Redesigning a minibinder against the ThsB TIR-like domain

The target was the bacterial Thoeris protein ThsB, a TIR-like domain-containing protein.

Target sequence: MITKKRAFISFDIDHDEYVKKMLVGQAKFPDSPFEFKDNSVKEHLTGDWKEKVRRRMDNVDIVIVLCGTQTHTASGVAAELTIAKGKGKPYFLLTAYPDKSCTKPKSASTSDKAYKWTWDNLKKLIDGAR

Starting binder sequence: SEKRLKELVDIAIELLDLAVAGLTDPKAKKKLFELMDKYQDEVKEMIKIREEFKKHPTNNPQKKLIYQVIDFIFKNFN

Folding the sequences together gives this model.
């Protein structure tokens, strides 16, 4: 029996919400290697949102970072990746657009590769392949 | 158009949610077919996209997702 990994999706809410929606949709297929709780809607920055992120990361197995064209300017994504690194959470970066020049969050190291968004890559990356 | 593809993807995700639930829940299966009837013009467009994708696969993520959803429905439902 294949157990789906619980995923946290970090994305640039101002520019990449649609591609995040598509990734969420892809996860709904029965043979998807991952699942997630929808936490992107109706969350407002009231109080300490970073503490909310830390708690959610305690309840997930892996972090997926969607890299759009302006992700290098998304301070929220940079902070979420920093939190994931500090907790030792497995993560990978995924390019959101196959025909555009995508960027990484500022907190990504030079060794953090952004992988192509394909079904085959998602399955391998969720299983820990790098 | 890109705008139209985004609209179709939104409907496709709704259909997928019901299709997955409908594998085991007859009420969800009934809702799936009701929704497909409500959006029958959009479903026809999605079926056309699926047929074109089968002949000429592309890297377009919207078309690929639409293909996968319609293919899943055809495989598991009639």
């Amino acid at each position: 029996m294949i157990t789906k990994k619980r995923a946290f999706i970090s994305f640039d809410i101002d520019h990449d919400e649609y591609v995040k929606k598509m990734l969420v949709g892809q996860a709904k297929f029965p043979d998807s290697p991952f699942e997630f709780k929808d936490n992107s809607v109706k969350e407002h920055l009231t109080g300490d949102w970073k503490e909310k992120v830390r708690r959610r990361m305690d309840n997930v197995d892996i972090v997926i970072v969607l890299c759009g064209t302006q992700t290098h300017t998304a301070s929220g994504v940079a902070a979420e990746l920093t939190i994931a690194k500090g907790k030792g959470k497995p993560y990978f970066l995924l390019t959101a657009y196959p025909d555009k020049s995508c960027t990484k969050p500022k907190s990504a190291s030079t060794s953090d590769k952004a992988y192509k968004w394909t079904w085959d890559n998602l399955k391998k990356l969720i299983d820990g392949a790098r | 158009s890109e705008k139209r593809l985004k609209e179709l993807v939104d409907i496709a995700i709704e259909l997928l949610d019901l299709a997955v639930a409908g594998l085991t829940d007859p009420k969800a299966k009934k809702k799936l077919f009701e929704l497909m009837d409500k959006y029958q013009d959009e479903v026809k467009e999605m079926i056309k996209i699926r047929e074109e994708f089968k002949k000429h696969p592309t890297n377009n993520p919207q078309k690929k997702l639409i293909y996968q959803v319609i293919d899943f429905i055809f495989k598991n439902f009639n």

All structures and shifts in binding described here were computed, and none was confirmed by measurement.

Round 1 combined D10N, L16P, L23F and F72Y in the binder, and the predicted effect was detrimental. In the starting design, D10 formed a salt bridge with target K21, L16 lay against target K28 and F29, and F72 covered target F29 and P30, while L23 only grazed that proline. The variant could not be placed reliably. A proline inside helix 1 and a lost charge pair were both plausible causes.

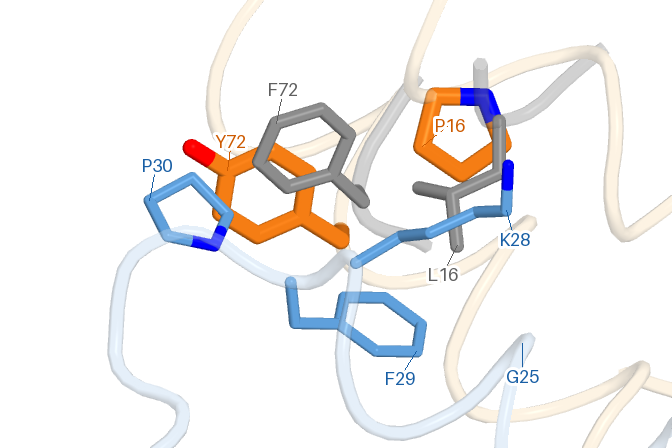
F72Y and L16P overlaid on the earlier pose near target K28, F29 and P30, with old side chains gray, new ones orange and target residues blue. Dashes in these pictures mark polar contacts in a single prediction; the text goes by what most predictions agree on, which may be fewer bonds.

In round 2, the P61I and V69E variant was predicted to underperform the starting design. On binder helix 4, P61 had rested on target M22, and V69 had brushed target F29. No dependable complex emerged, though a carboxylate beside that aromatic ring seemed a poor match.

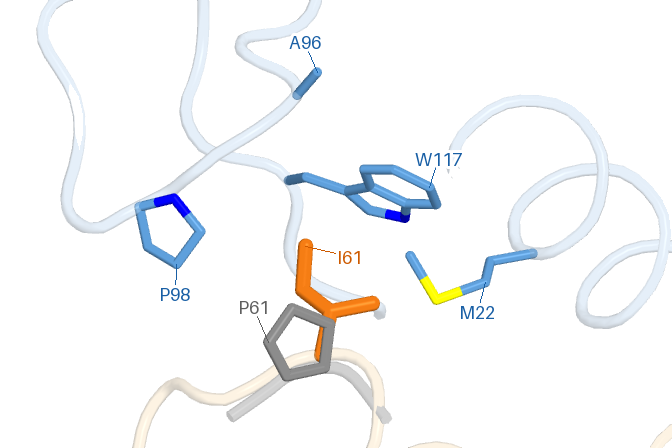
P61I beside target M22, A96, P98 and W117.

Round 3 made K6R and Q62A, and judged against the start, the modelled hold was firmer. R6 kept the packing on target Y18 and added a backbone hydrogen bond to it. A62 gave up Y18 but still met target M22. Elsewhere, I13 left target G25, while N59 reached target P98, and P61 and K64 engaged target W117. The smaller residue at 62 may have let helix 4 settle toward those loops, although neither change was tested alone. This became the working design.

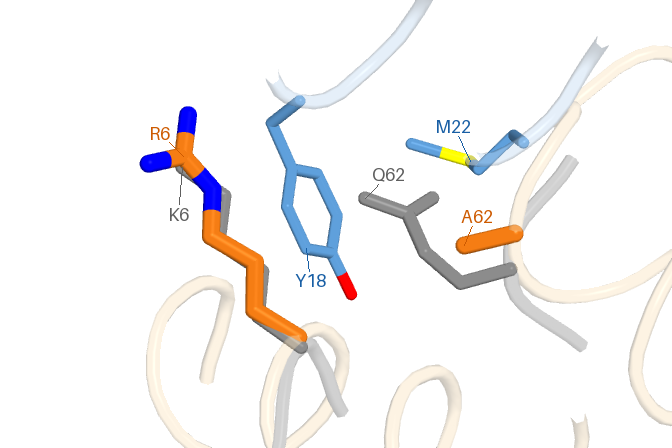
Q62A and K6R with target Y18 and M22.

Round 4 tried L5D and F72I, which were computed to be strongly detrimental. L5 had hardly touched target Y18, whereas F72 had lain against target F29 and P30. The variant had no trustworthy pose. Isoleucine lacks the flat face that suits stacking on such rings, and aspartate is a poor helix former, so either could have contributed.

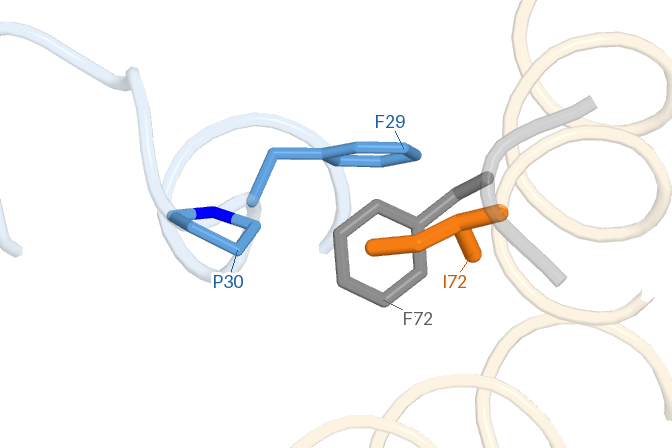
F72I next to target F29 and P30.

In round 5, a variant carrying R6G, V9I, D17Y and N59R fell far below the working design in predicted binding. R6 and V9 had both packed on target Y18, D17 had paired with target K28, and N59 had met target P98. The new contacts could not be established, but glycine probably loosened helix 1, and tyrosine could not replace the charge of D17.

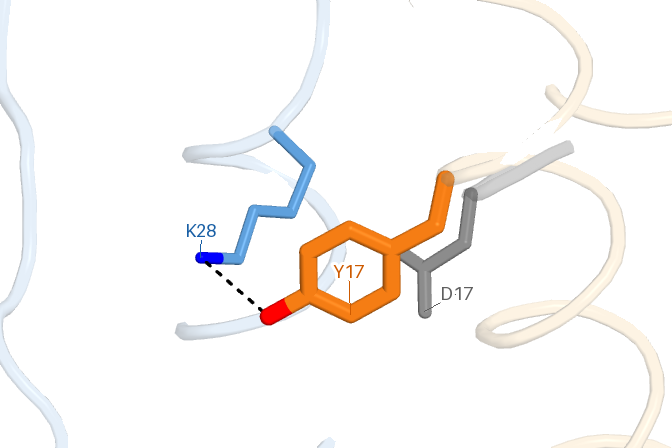
D17Y with target K28.

Round 6 introduced I13A and N59A, and the expected hold was much looser than the working design's. I13 had packed against target K21 and K28, presumably along their hydrocarbon stems, and N59 against target P98. The model found no convincing arrangement, perhaps because the alanines were too short to fill those spaces.

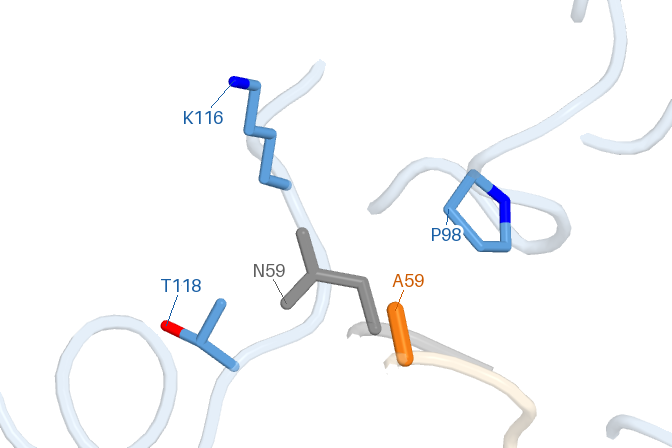
N59A near target P98, K116 and T118.

Round 7 tested K63Q and K64E, and the prediction was strongly beneficial. Position 63 made no steady target contact before or after. K64 had hydrogen-bonded to the backbone of target W117, whereas E64 bonded to the backbone of target W119 and packed on T118 and W119. Binder L65 also gained target Q26 and Q68 gained target W119, though N59 lost its packing on target P98. The contacts pointed to E64, whose carboxylate can accept a bond from a backbone amide, but a contribution from Q63 could not be excluded. Both were carried forward.

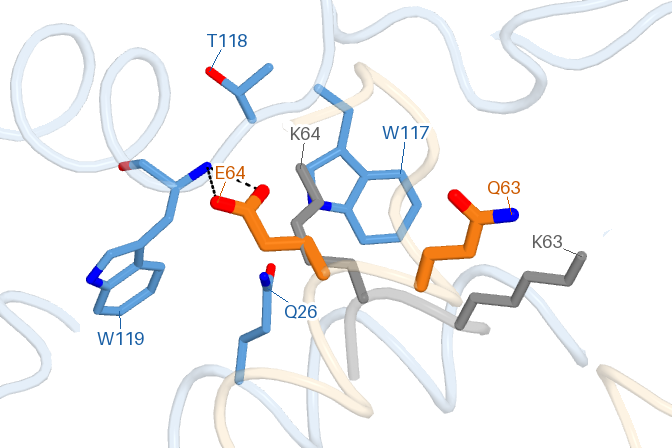
K64E and K63Q with target Q26, W117, T118 and W119.

In round 8, the R6Y and E64H variant underperformed the working design in computed binding. Y6 packed on target Y18 and M22, and H64 on target W119, but neither kept its predecessor's backbone hydrogen bond. The recent gains at L65 and Q68 also vanished. New contacts, including a hydrogen bond from D10 to target Y18, apparently did not compensate.

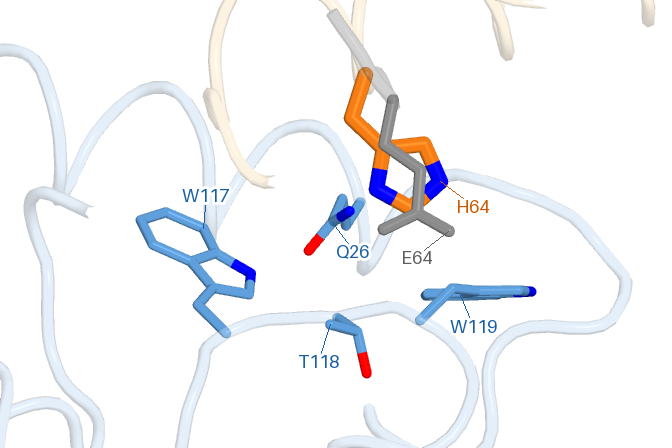
E64H among target Q26, W117, T118 and W119.

Round 9 brought L5M, L23F, E64W and V69F, and against the working design the predicted grip was looser. Positions 5 and 23 stayed marginal, and F69 met target F29 as valine had, while L65 lost target F29 and gained G25. W64 still packed on target T118 and W119 but lacked the backbone hydrogen bond, suggesting that bulk was no substitute for it.

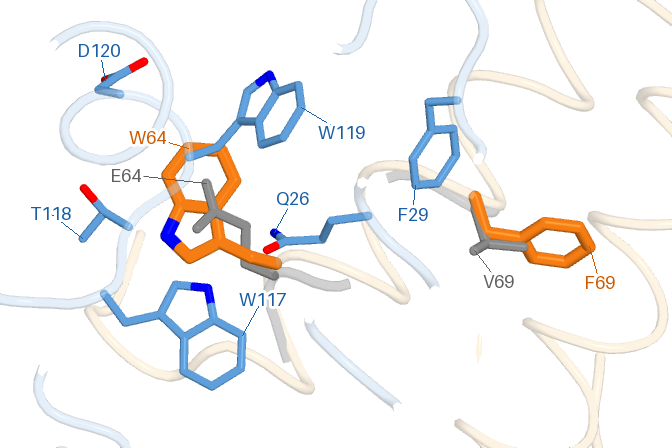
E64W and V69F near target Q26, F29, T118 and W119.

Round 10 combined L5E, D37K, N59G and N60F, with a beneficial computed result. N60 had touched target P98, and F60 extended that packing to target D99. E5 and G59 remained at the fringe, and position 37 had no steady contact. An aromatic ring against proline was the likeliest explanation, perhaps helped by a more flexible binder loop, though the changes were not separated. All four entered the working design.

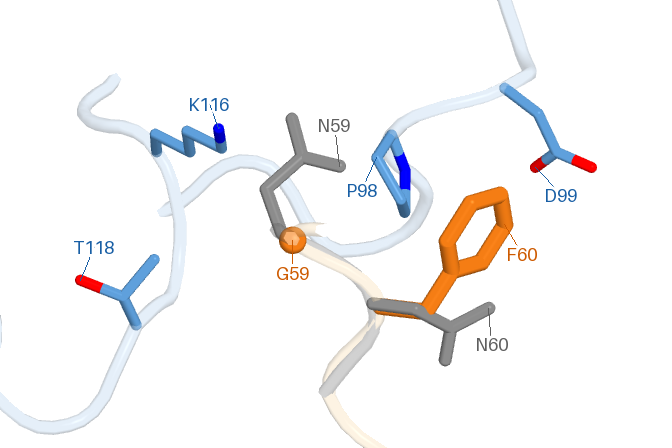
N59G and N60F beside target P98, D99, K116 and T118.

In round 11, the R6I, F60I, P61L and Q68F variant was predicted to trail the working design badly. R6 had bonded to target Y18, F60 and P61 had shared target P98, and Q68 had hydrogen-bonded to target Q26. With no reliable pose, the loss could not be apportioned, but both the polar bonds and the ring packing were at risk.

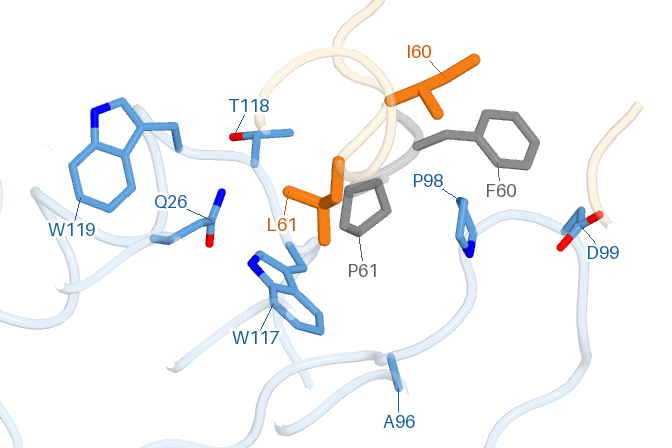
P61L and F60I with target A96, P98, D99 and W117.

Round 12 made L16Q and F72Y, and the modelled hold was looser than the working design's. Both residues kept their packing partners, and Q16 even added a hydrogen bond to the backbone of target G25. However, D17 lost its packing on target K28, and L65 on target F29. Added polarity around that phenylalanine may have cost more in shed water than the new bond repaid.

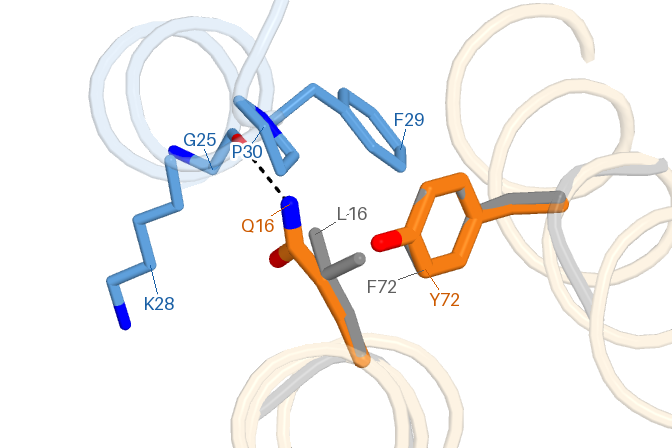
L16Q and F72Y around target G25, K28, F29 and P30.

Round 13 tried L16R, D17F, G59R and E64G, and the computed verdict was severely detrimental. No credible binding mode was found. Arginine at 16 would have put positive charge beside target K28 just as the salt bridge from D17 disappeared, and G64 had no side chain to reach target T118 and W119.

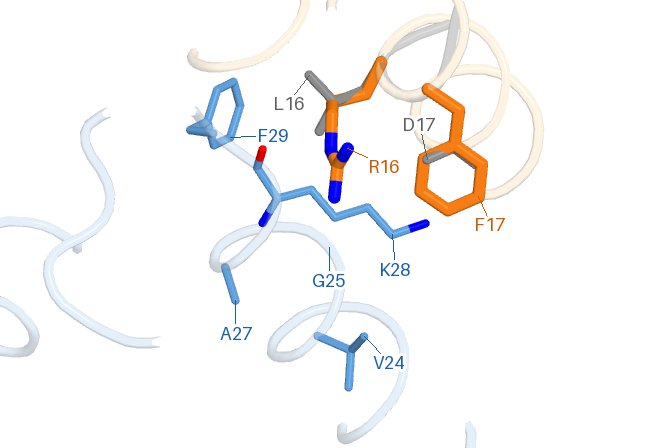
L16R and D17F overlaid on the earlier pose near target G25, K28 and F29.

In round 14, the E2T, A62S, L65E and F72I variant greatly underperformed the working design in predicted binding. T2 lost the salt bridge that E2 had made with target K100, and position 62 stayed marginal. E65 still contacted target M22, Q26 and F29, and I72 still met target F29 and P30. The contacts alone hardly explained so large a drop, but burying a charge at 65 was a reasonable suspect.

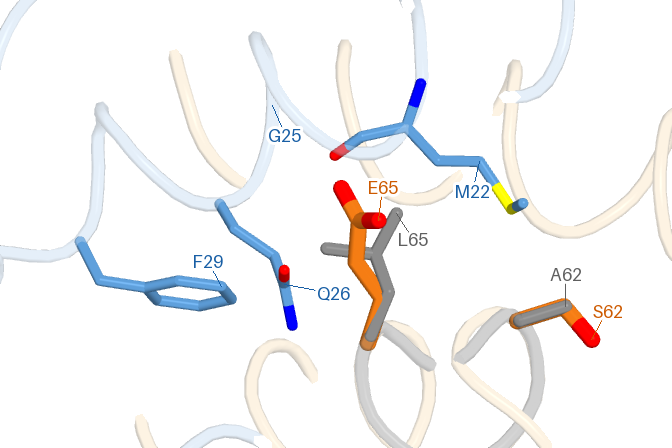
L65E and A62S with target M22, G25, Q26 and F29.

Round 15 paired I13K with D17M, and judged against the working design, the expected hold was far looser. I13 had leaned on target K21, and D17 had balanced the charge of target K28. The variant's placement was uncertain, but adding a lysine and removing an acid opposite those lysines likely caused repulsion.

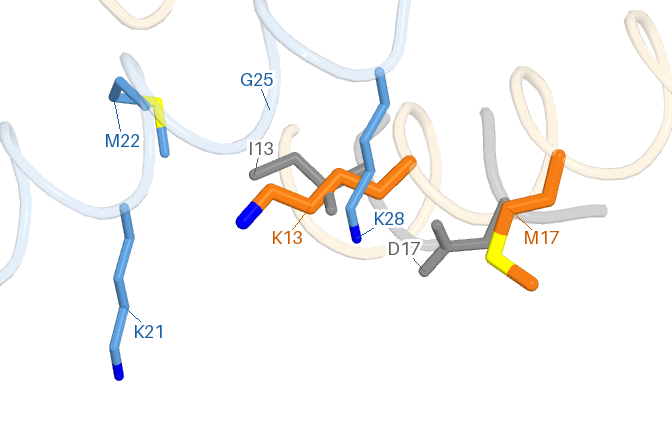
I13K and D17M near target K21, M22, G25 and K28.

Round 16 tested D17Y and F60W, which were predicted to be detrimental. Y17 packed on target K28 without the salt bridge, W60 reached only the same target P98 and D99, and V69 lost its packing on target F29. The larger ring apparently did not offset the missing charge pair.

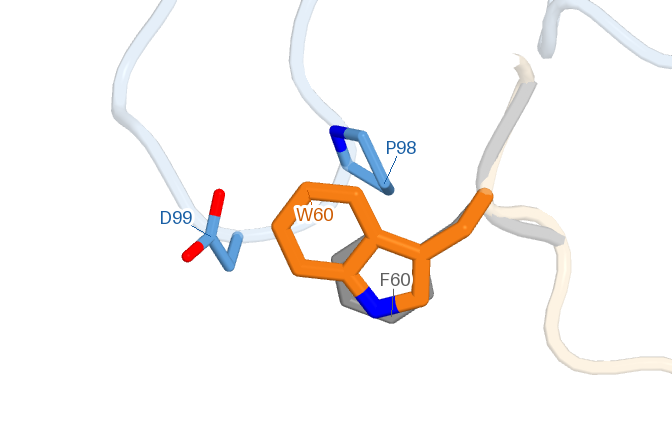
F60W against target P98 and D99.

In round 17, the E5I, V9M, P61Y and V69M variant fell far short of the working design in modelled binding. Y61 added packing on target A96 and a hydrogen bond to the backbone of target W117, M9 kept valine's partners, and I5 made no steady contact. But M69 only skimmed target F29, E64 lost target T118, and target K100 lost its salt bridge with E2 and lay close to the positive R6. The bulkier residues may have nudged the binder out of register.

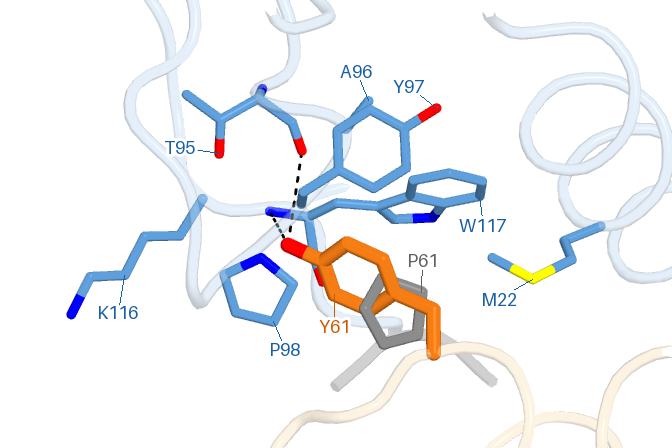
P61Y among target M22, A96, P98 and W117.

The best design overall came from round 10 and carried L5E, K6R, D37K, N59G, N60F, Q62A, K63Q and K64E. It was predicted to bind far better than the start, with a confidently modelled interface.

Final binder sequence: SEKRERELVDIAIELLDLAVAGLTDPKAKKKLFELMKKYQDEVKEMIKIREEFKKHPTGFPAQELIYQVIDFIFKNFN

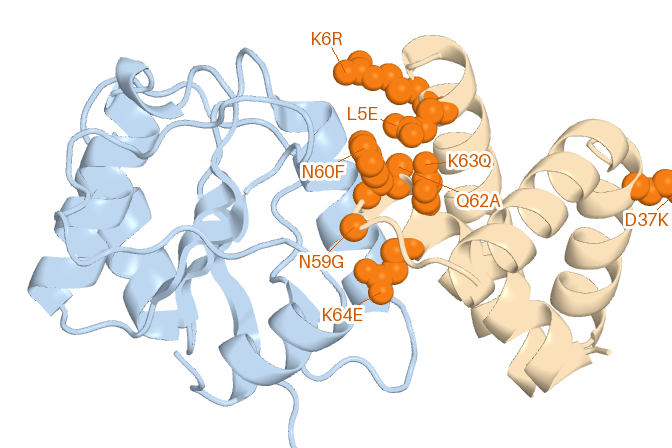
The whole final complex, with the target pale blue, the binder pale orange and side chains that differ from the start as orange spheres.

Because changes always came in groups, the preferences at single positions were inferences. On binder helix 1, the predictions favored acids at 2, 10 and 17 facing target K100, K21 and K28, arginine at 6 against target Y18, and aliphatic residues at 9, 13 and 16. Toward the target's P98 loop and W117 to W119, they favored phenylalanine at 60, proline at 61 and a hydrogen-bonding glutamate at 64, with a small residue at 62. Around target F29 they preferred the binder's nonpolar L65, V69 and F72, with Q68 bonding to target Q26. They disfavored removing the acids, placing positive charge near the target's lysines, adding polarity around target F29, putting proline or glycine within helix 1, and enlarging side chains that already fitted.